# Editing a nanobody against toxin YoeB

The target is toxin YoeB from Streptomyces coelicolor.

Target sequence: MRITFTSHGWEDYVHWAESDRKVTKRINRLIADIARDPFKGVGKPEPLKGDLSGYWSRRIDDTHRLVYKPTDDQLVIVQARYHY

Starting nanobody, numbered sequentially: EVQLVESGGGLVQPGGSLRLSCAASGFTVRNAVTGWFRQAPGQEREFVALIDTGDGSPDYSDSARGRFTISRDNAKNTVYLQMNSLKPEDTGVYFCAAFIQPASNPYVFDLYWGQGTQVTVSS

This is the structural model for those sequences.
């Protein structure tokens, strides 16, 4: 399974890698579970609507969401900080 | 070619111990986030432990913390899971996982899974 970050998604990931290892480890756990099944699993997977149709979210914590788009050949991470 | 080969599973009584090994080839385990997941029959695959790159600190699920220890041996290119105080609810297939950058592109990672090793905790 290929995992590709957009520039924004990578900035969010690096923010956590530099500031909070616990959040980084949680994001790594979520990504591994998304790779197993993009639509079911930990973190309350939810499809997004409107301009974000085709995207999904999972909960990092009460404040932050991991936003991703599963495709046929890769998983695209677009956001890993704040709410969308 | 990237390969992850798990071993060390088996049948053990409650309270017993097992050590799982994940022998890696095609990449250097020190340079990848690696870890262990498990799957019981009819259940989703669940997080057990991850260890960061370098000399990185380990992370554990709530059920594993205090009983399981993840480590790696860089010379043998192997990741371990020491499991102590085993319980019947620990029964499942244990999978090794690795996040590997396939090129110099920092935005791309490939996630690999091993084929798994069965752990059964039963009287």
């Amino acid at each position: 399974m290929r995992i590709t970050f957009t520039s924004h998604g990578w900035e969010d990931y690096v923010h956590w890698a530099e500031s909070d290892r616990k959040v980084t480890k949680r994001i790594n756990r979520l990504i591994a579970d998304i790779a197993r099944d993009p639509f079911k699993g930990v973190g309350k997977p939810e499809p997004l609507k409107g301009d974000l149709s085709g995207y999904w979210s999972r909960r990092i914590d009460d404040t932050h969401r991991l936003v991703y788009k599963p495709t046929d050949d890769q998983l695209v991470i677009v956001q890993a900080r704040y709410h969308y | 070619e990237v390969q992850l080969v798990e071993s060390g599973g088996g049948l053990v009584q409650p309270g017993g111990s097992l050590r799982l090994s994940c022998a890696a080839s095609g990449f250097t385990v020190r340079n990848a986030v690696t870890g262990w997941f498990r799957q019981a029959p009819g259940q989703e695959r669940e997080f057990v432990a991850l260890i960061d790159t370098g000399d990185g600190s380990p992370d554990y699920s709530d059920s594993a913390r205090g009983r399981f220890t993840i480590s790696r041996d860089n010379a043998k290119n192997t990741v371990y899971l020491q499991m102590n105080s085993l319980k019947p609810e620990d029964t499942g297939v244990y999978f090794c996982a690795a996040f590997i950058q396939p090129a110099s592109n920092p935005y791309v990672f490939d996630l690999y899974w091993g084929q798994g090793t069965q752990v059964t905790v039963s009287s």

Nothing here is measured: all structures and effects on binding are a model's predictions.

## CDR3 beside the target's Trp10, and CDR2

Problem 1. How does the starting design respond to Asp52Leu + Phe99Met + Tyr107Glu?

Solution. The calculation strongly disfavors the trio, so the starting design remains the incumbent, the best so far. There, Asp52 only brushes the target, Phe99 rests on target Ile3, Ile31 and Ala32, and Tyr107 lies against target Trp10. A carboxylate may suit that aromatic surface poorly, but no reliable pose emerges to show which edit is responsible.

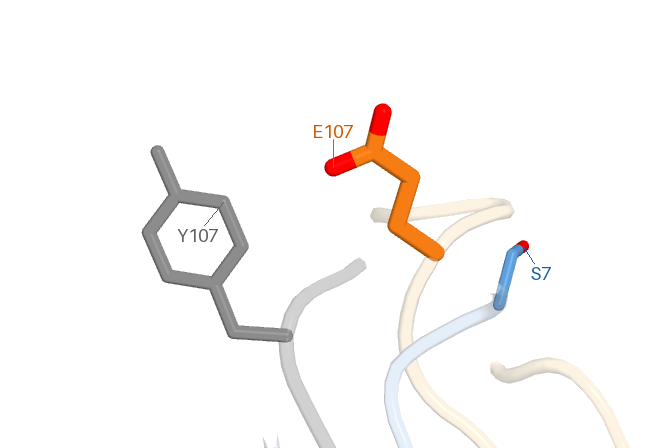
Tyr107Glu near target Ser7, with the binders superimposed, the old side chain gray, the new one orange and target residues blue. Here and below, any dashes link polar atoms that lie close in one sampled model; some don't hold up in repeat predictions, and the text doesn't count them.

Problem 2. What follows from Pro58Trp + Tyr107Asp?

Solution. This pair is also heavily disfavored, and the model cannot place the binder with confidence. Originally, Pro58 hydrogen-bonds through its backbone to target Lys25, and Tyr107 pairs backbones with target Phe5. An acid at 107 is again suspect, though the bulky tryptophan could also contribute.

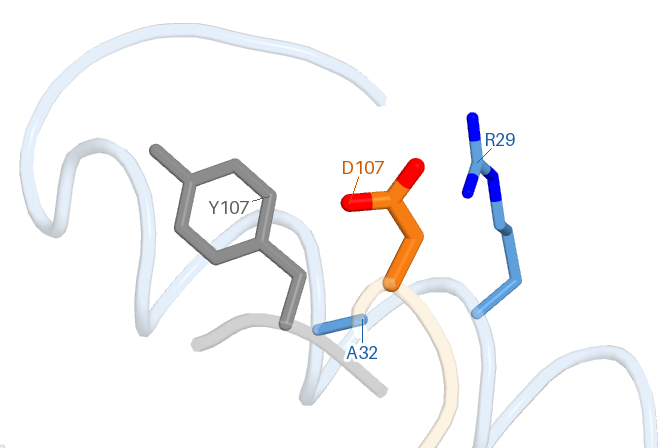
Tyr107Asp with target Arg29 and Ala32, the binders superimposed.

Problem 3. What does Tyr107Ala + Phe109Leu do?

Solution. The calculation has no real preference, and the incumbent stays. Both positions keep their backbone hydrogen bonds to the target strand, and Ala107 still touches target Trp10. Leu109 retains target Ile3 and Phe5 while exchanging Trp10 for Tyr13, so neither binder ring seems essential.

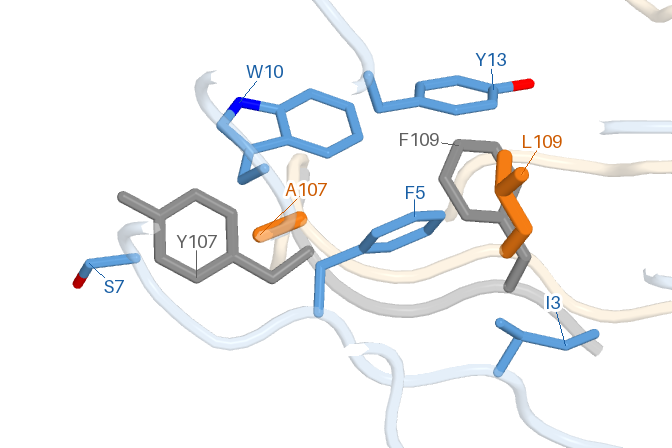
Phe109Leu and Tyr107Ala with target Ile3, Phe5, Trp10 and Tyr13.

Problem 4. How does Gly56Gln + Tyr107Ser compare?

Solution. It comes out about even and is not kept. Gln56, like glycine, merely grazes target Arg21. Ser107 preserves the bond to target Phe5 and the contact with Trp10, suggesting that a small, uncharged residue suffices.

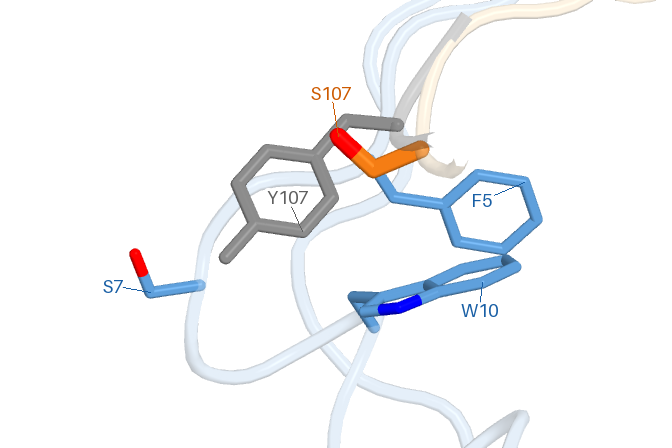
Tyr107Ser with target Phe5, Ser7 and Trp10.

## The paired strands and the adjoining helix

Problem 5. What is the effect of Asp52Gln + Tyr107Ala + Leu111Phe?

Solution. Strongly favored by the calculation, this design becomes the incumbent. Gln52 lies against target Lys25 and hydrogen-bonds to Asn28, both of which aspartate hardly reached. Phe111 keeps the backbone bond to target Met1 and adds contact with Ala32 and Ala35, whose small side chains plausibly leave room for a ring. Ala107 keeps the tyrosine's contacts, so the other two edits are likelier contributors, although neither is isolated.

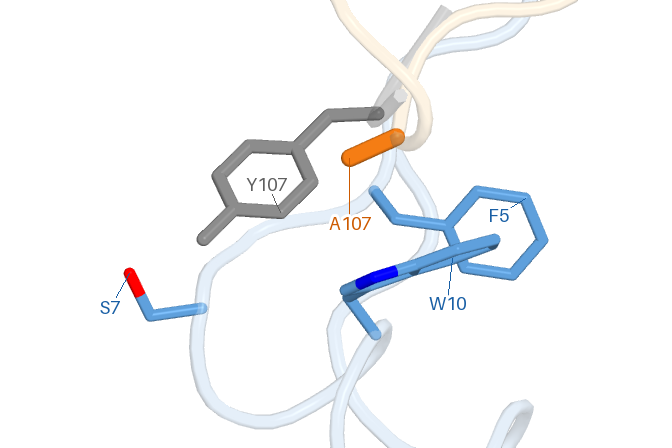
Tyr107Ala with target Phe5, Ser7 and Trp10.

Problem 6. Where does Pro102Asp + Phe109Leu + Asp110Tyr lead?

Solution. The set is favored, and all three edits carry forward. Leu109 sits on target Ile3 and Phe5, where phenylalanine touched Phe5 and Trp10. Tyr110 still lies along target Arg2, with a hydrogen bond replacing the salt bridge, so a charge appears unnecessary there. Position 102 has no lasting contact before or after, and the credit cannot be divided.

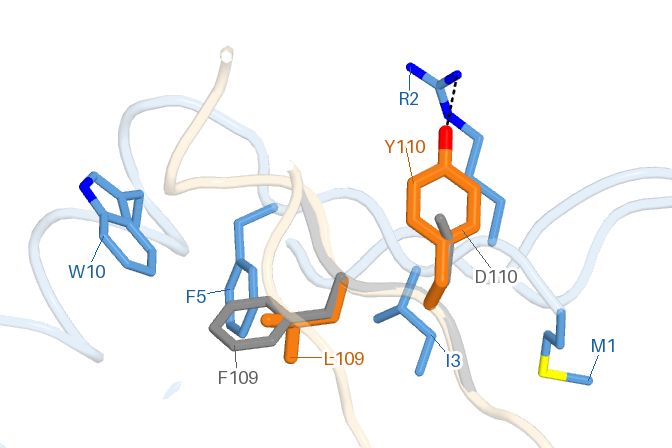
Phe109Leu and Asp110Tyr with target Arg2, Ile3, Phe5 and Trp10.

Problem 7. How does Ser57Lys + Leu109Val fare?

Solution. It is slightly disfavored. Val109 holds the backbone bond to target Ile3 but loses the packing against Ile3 and Phe5, probably because it is shorter. Lys57 gives up serine's hydrogen bond to target Lys25 and brings a like charge near it.

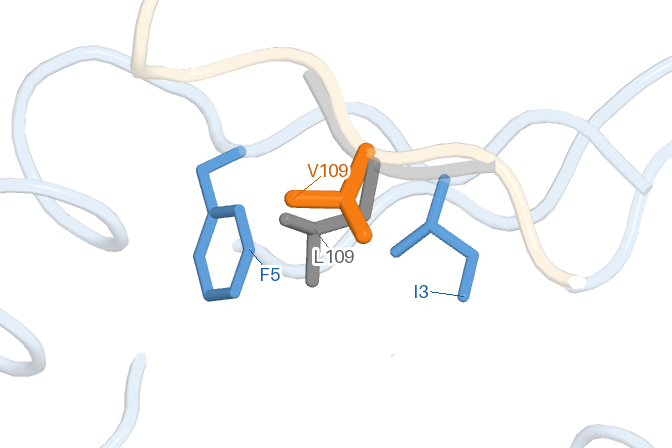
Leu109Val with target Ile3 and Phe5.

Problem 8. What happens with Asp59Tyr + Ala107Trp?

Solution. The calculation disfavors it by a wide margin. The binder adopts a different pose: Trp107 leaves target Phe5 and Trp10 for Ala32, Ala35 and Arg36, while Tyr59 lands on target Phe5 and Thr6. Bulk at 107, or the loss of Asp59's salt bridge to target Arg29, may undo the earlier arrangement.

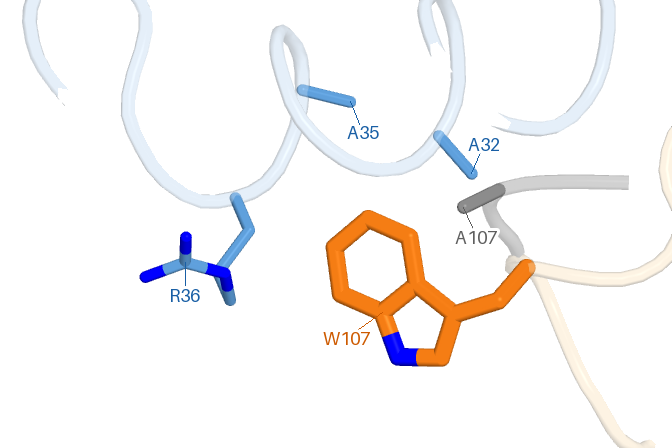
Ala107Trp with target Ala32, Ala35 and Arg36, the binders superimposed.

## The nonpolar patch around the target's Ile31

Problem 9. What comes of Thr53Pro + Phe99Ile + Phe111Leu?

Solution. The result is essentially unchanged, and the incumbent stands. Ile99 covers target Ile31 and Ala32 as phenylalanine does. Leu111 keeps target Ala35 but loses Ala32, and Pro53 only skims target Asn28. Small gains and losses could be cancelling.

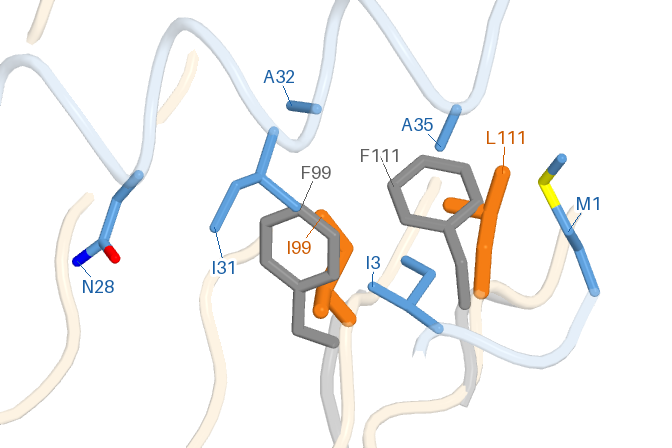
Phe111Leu and Phe99Ile with target Ile31, Ala32 and Ala35.

Problem 10. How is Phe99Trp + Ala107Asn + Val108Tyr judged?

Solution. It is strongly disfavored, with no dependable pose. In the incumbent, Phe99 meets target Ile31 and Ala32, Ala107 meets target Trp10, and Val108 meets target Arg2. All three side chains grow, so crowding is plausible, but there are no new contacts to confirm it.

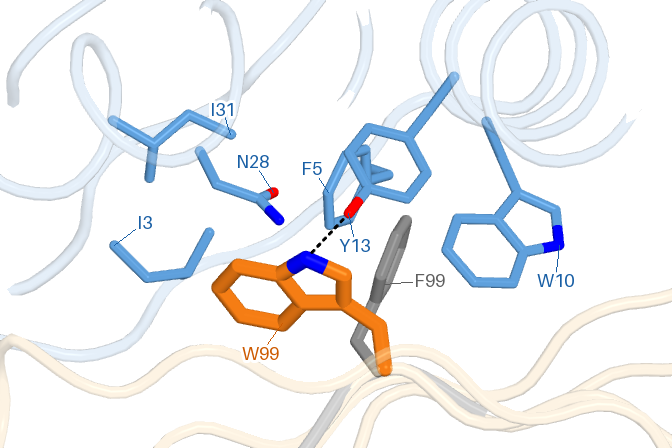
Phe99Trp with target Ile3, Phe5, Trp10 and Ile31, the binders superimposed.

Problem 11. What does Leu109Trp + Tyr110Leu yield?

Solution. Neither favored nor disfavored, the pair is set aside. Trp109 spreads over target Phe5, Trp10, Tyr13 and Ile31, while Leu110 stays against target Arg2 without tyrosine's hydrogen bond. Position 109 seems to have room for a large ring, yet the combination brings no net gain.

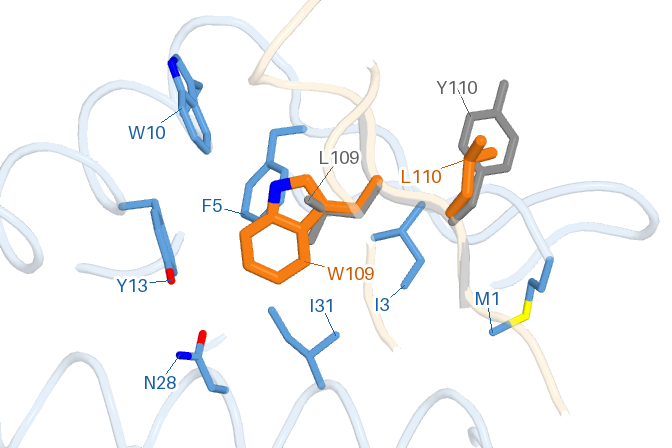
Leu109Trp and Tyr110Leu with target Phe5, Trp10, Tyr13 and Ile31.

Problem 12. What is the verdict on Asn31Thr + Phe99Ile?

Solution. The calculation favors the pair, making it the incumbent. Binder position 31, in CDR1, has no stable target contact in either form, and Ile99 touches the same target Ile31 and Ala32 as before. The contacts do not explain the gain, though a compact, branched side chain may fit this helix surface better.

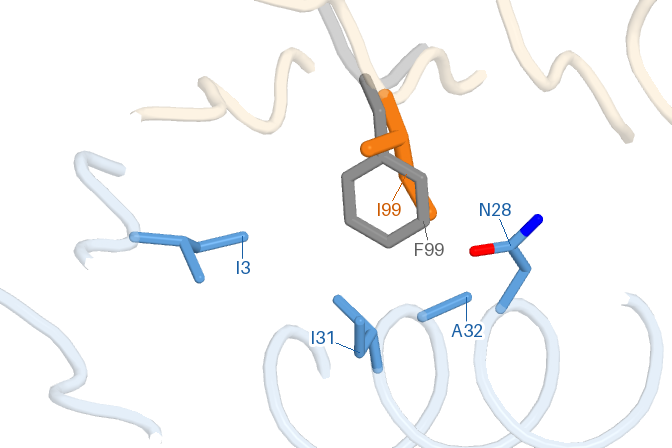
Phe99Ile with target Ile3, Asn28, Ile31 and Ala32.

## CDR2 near the target's Lys25, and the CDR3 strand

Problem 13. How does Ser57Asp + Ser104Tyr + Ala107Gly turn out?

Solution. It roughly ties with the incumbent, which stays. Asp57 loses serine's hydrogen bond to target Lys25, and position 104 still finds no steady partner. Gly107 gives up target Trp10 but keeps the bond to Phe5, suggesting that the backbone matters most here.

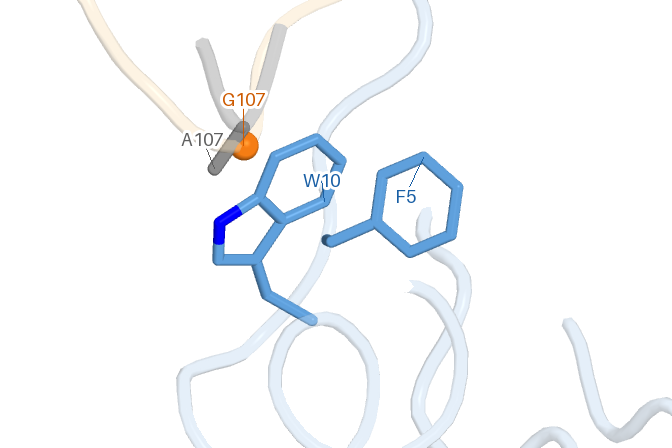
Ala107Gly with target Phe5 and Trp10.

Problem 14. What results from Ile99Val + Ala107Ser + Phe111Ile?

Solution. This trial is heavily disfavored. The shorter Val99 loses target Ile31 and scarcely reaches Ala32, while Ile111 trades target Ala32 for Ile3. Ser107 keeps its contacts and is tolerated in trial 4, so thinner coverage of the helix is the likelier cause.

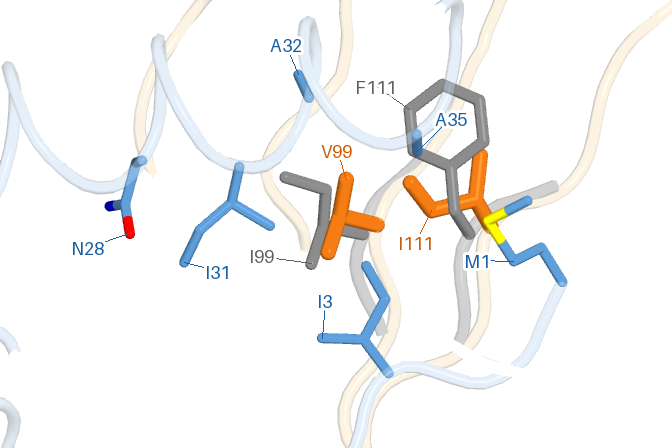
Phe111Ile and Ile99Val with target Ile3, Ile31, Ala32 and Ala35.

Problem 15. Where does Ser57Tyr + Pro106Leu + Leu109Trp stand?

Solution. The calculation sees little difference, so nothing carries forward. Tyr57 leans on target Lys25 in place of a hydrogen bond, and Leu106 touches target Trp10 as proline does. Trp109 adds target Trp10, Tyr13 and Ile31, but binder Glu44 loses its salt bridge to target Arg36. Again, broader contact at 109 comes without an overall advantage.

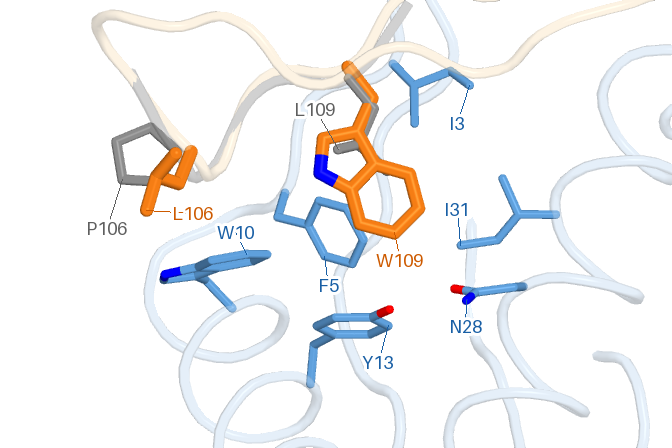
Leu109Trp and Pro106Leu with target Phe5, Trp10, Tyr13 and Ile31.

Problem 16. What does the calculation make of Asp59Glu + Tyr110Trp + Phe111Asn?

Solution. It strongly disfavors them. Asn111 keeps the backbone bond to target Met1 but loses Ala32, leaving a polar amide beside the nonpolar Ala35. Trp110 rests on target Met1 and Arg2 without the hydrogen bond, and Glu59 largely lets go of target Lys25. Polarity at 111 is a plausible culprit, though any of the three may contribute.

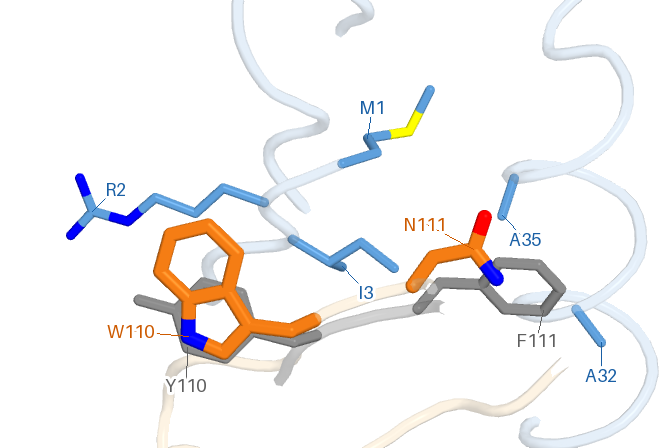
Phe111Asn and Tyr110Trp with target Met1, Arg2, Ala32 and Ala35.

Problem 17. How does Gln52Met + Ile99Phe perform?

Solution. The pair is disfavored. Met52 contacts target Lys25 and Asn28 but lacks the amide that hydrogen-bonds to Asn28. Phe99 keeps target Ile31 and Ala32 and adds Asn28. The lost bond may matter, as may reversing an edit from trial 12, and this trial cannot separate them.

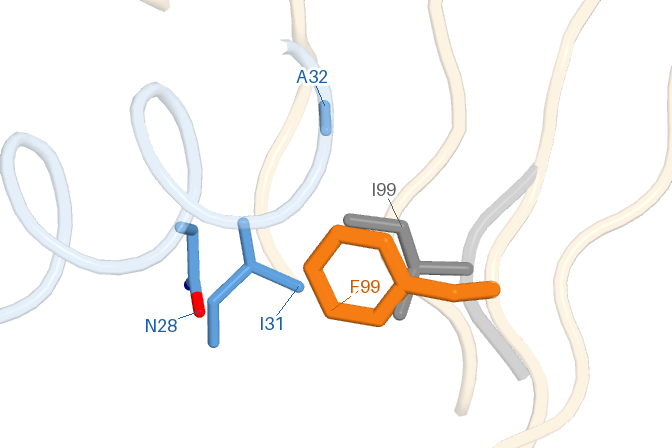
Ile99Phe with target Asn28, Ile31 and Ala32.

Problem 18. What is the outcome of Pro58Thr + Ile99Leu + Ala107Gly?

Solution. It is about level with the incumbent and is not adopted. Thr58 loses the backbone bond to target Lys25, Leu99 keeps target Ile31 but not Ala32, and Gly107 retains only its bond to target Phe5. A salt bridge gained between binder Asp59 and target Arg29 may help compensate.

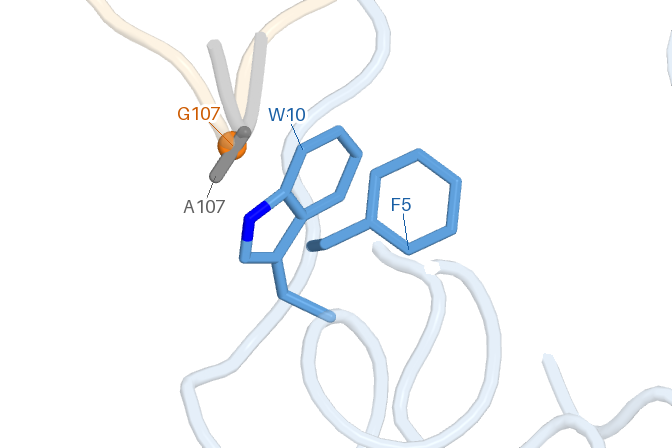
Ala107Gly with target Phe5 and Trp10.

## The whole interface

The best design comes from trial 12 and is strongly favored over the start. It carries Asn31Thr + Asp52Gln + Phe99Ile + Pro102Asp + Tyr107Ala + Phe109Leu + Asp110Tyr + Leu111Phe.

Final sequence: EVQLVESGGGLVQPGGSLRLSCAASGFTVRTAVTGWFRQAPGQEREFVALIQTGDGSPDYSDSARGRFTISRDNAKNTVYLQMNSLKPEDTGVYFCAAIIQDASNPAVLYFYWGQGTQVTVSS

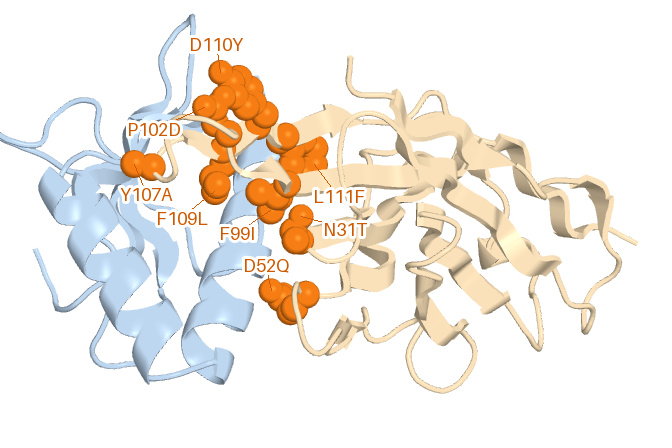
The final complex, with the target pale blue, the binder pale orange and side chains that differ from the start as orange spheres.

The predictions favor a CDR3 that pairs with the target strand, through backbone bonds from binder positions 107, 109 and 111 to target Phe5, Ile3 and Met1. Alanine suffices at 107, where serine, glycine and tyrosine are also tolerated. Position 109 suits leucine or an aromatic residue, and tyrosine at 110 can both lie along and hydrogen-bond to target Arg2.

Against the target helix, they favor nonpolar coverage of Ile31, Ala32 and Ala35, best supplied here by binder Ile99 and Phe111. Polar contacts flank this patch: binder Gln52 bonds to target Asn28, binder Ser57 and Pro58 to target Lys25, and framework Glu44 to target Arg36.

Because every trial combines edits, the warnings are inferences. The predictions argue against acids or tryptophan at 107, valine or tryptophan at 99, asparagine or isoleucine at 111, removing the amide at 52 and, more mildly, shortening 109 to valine.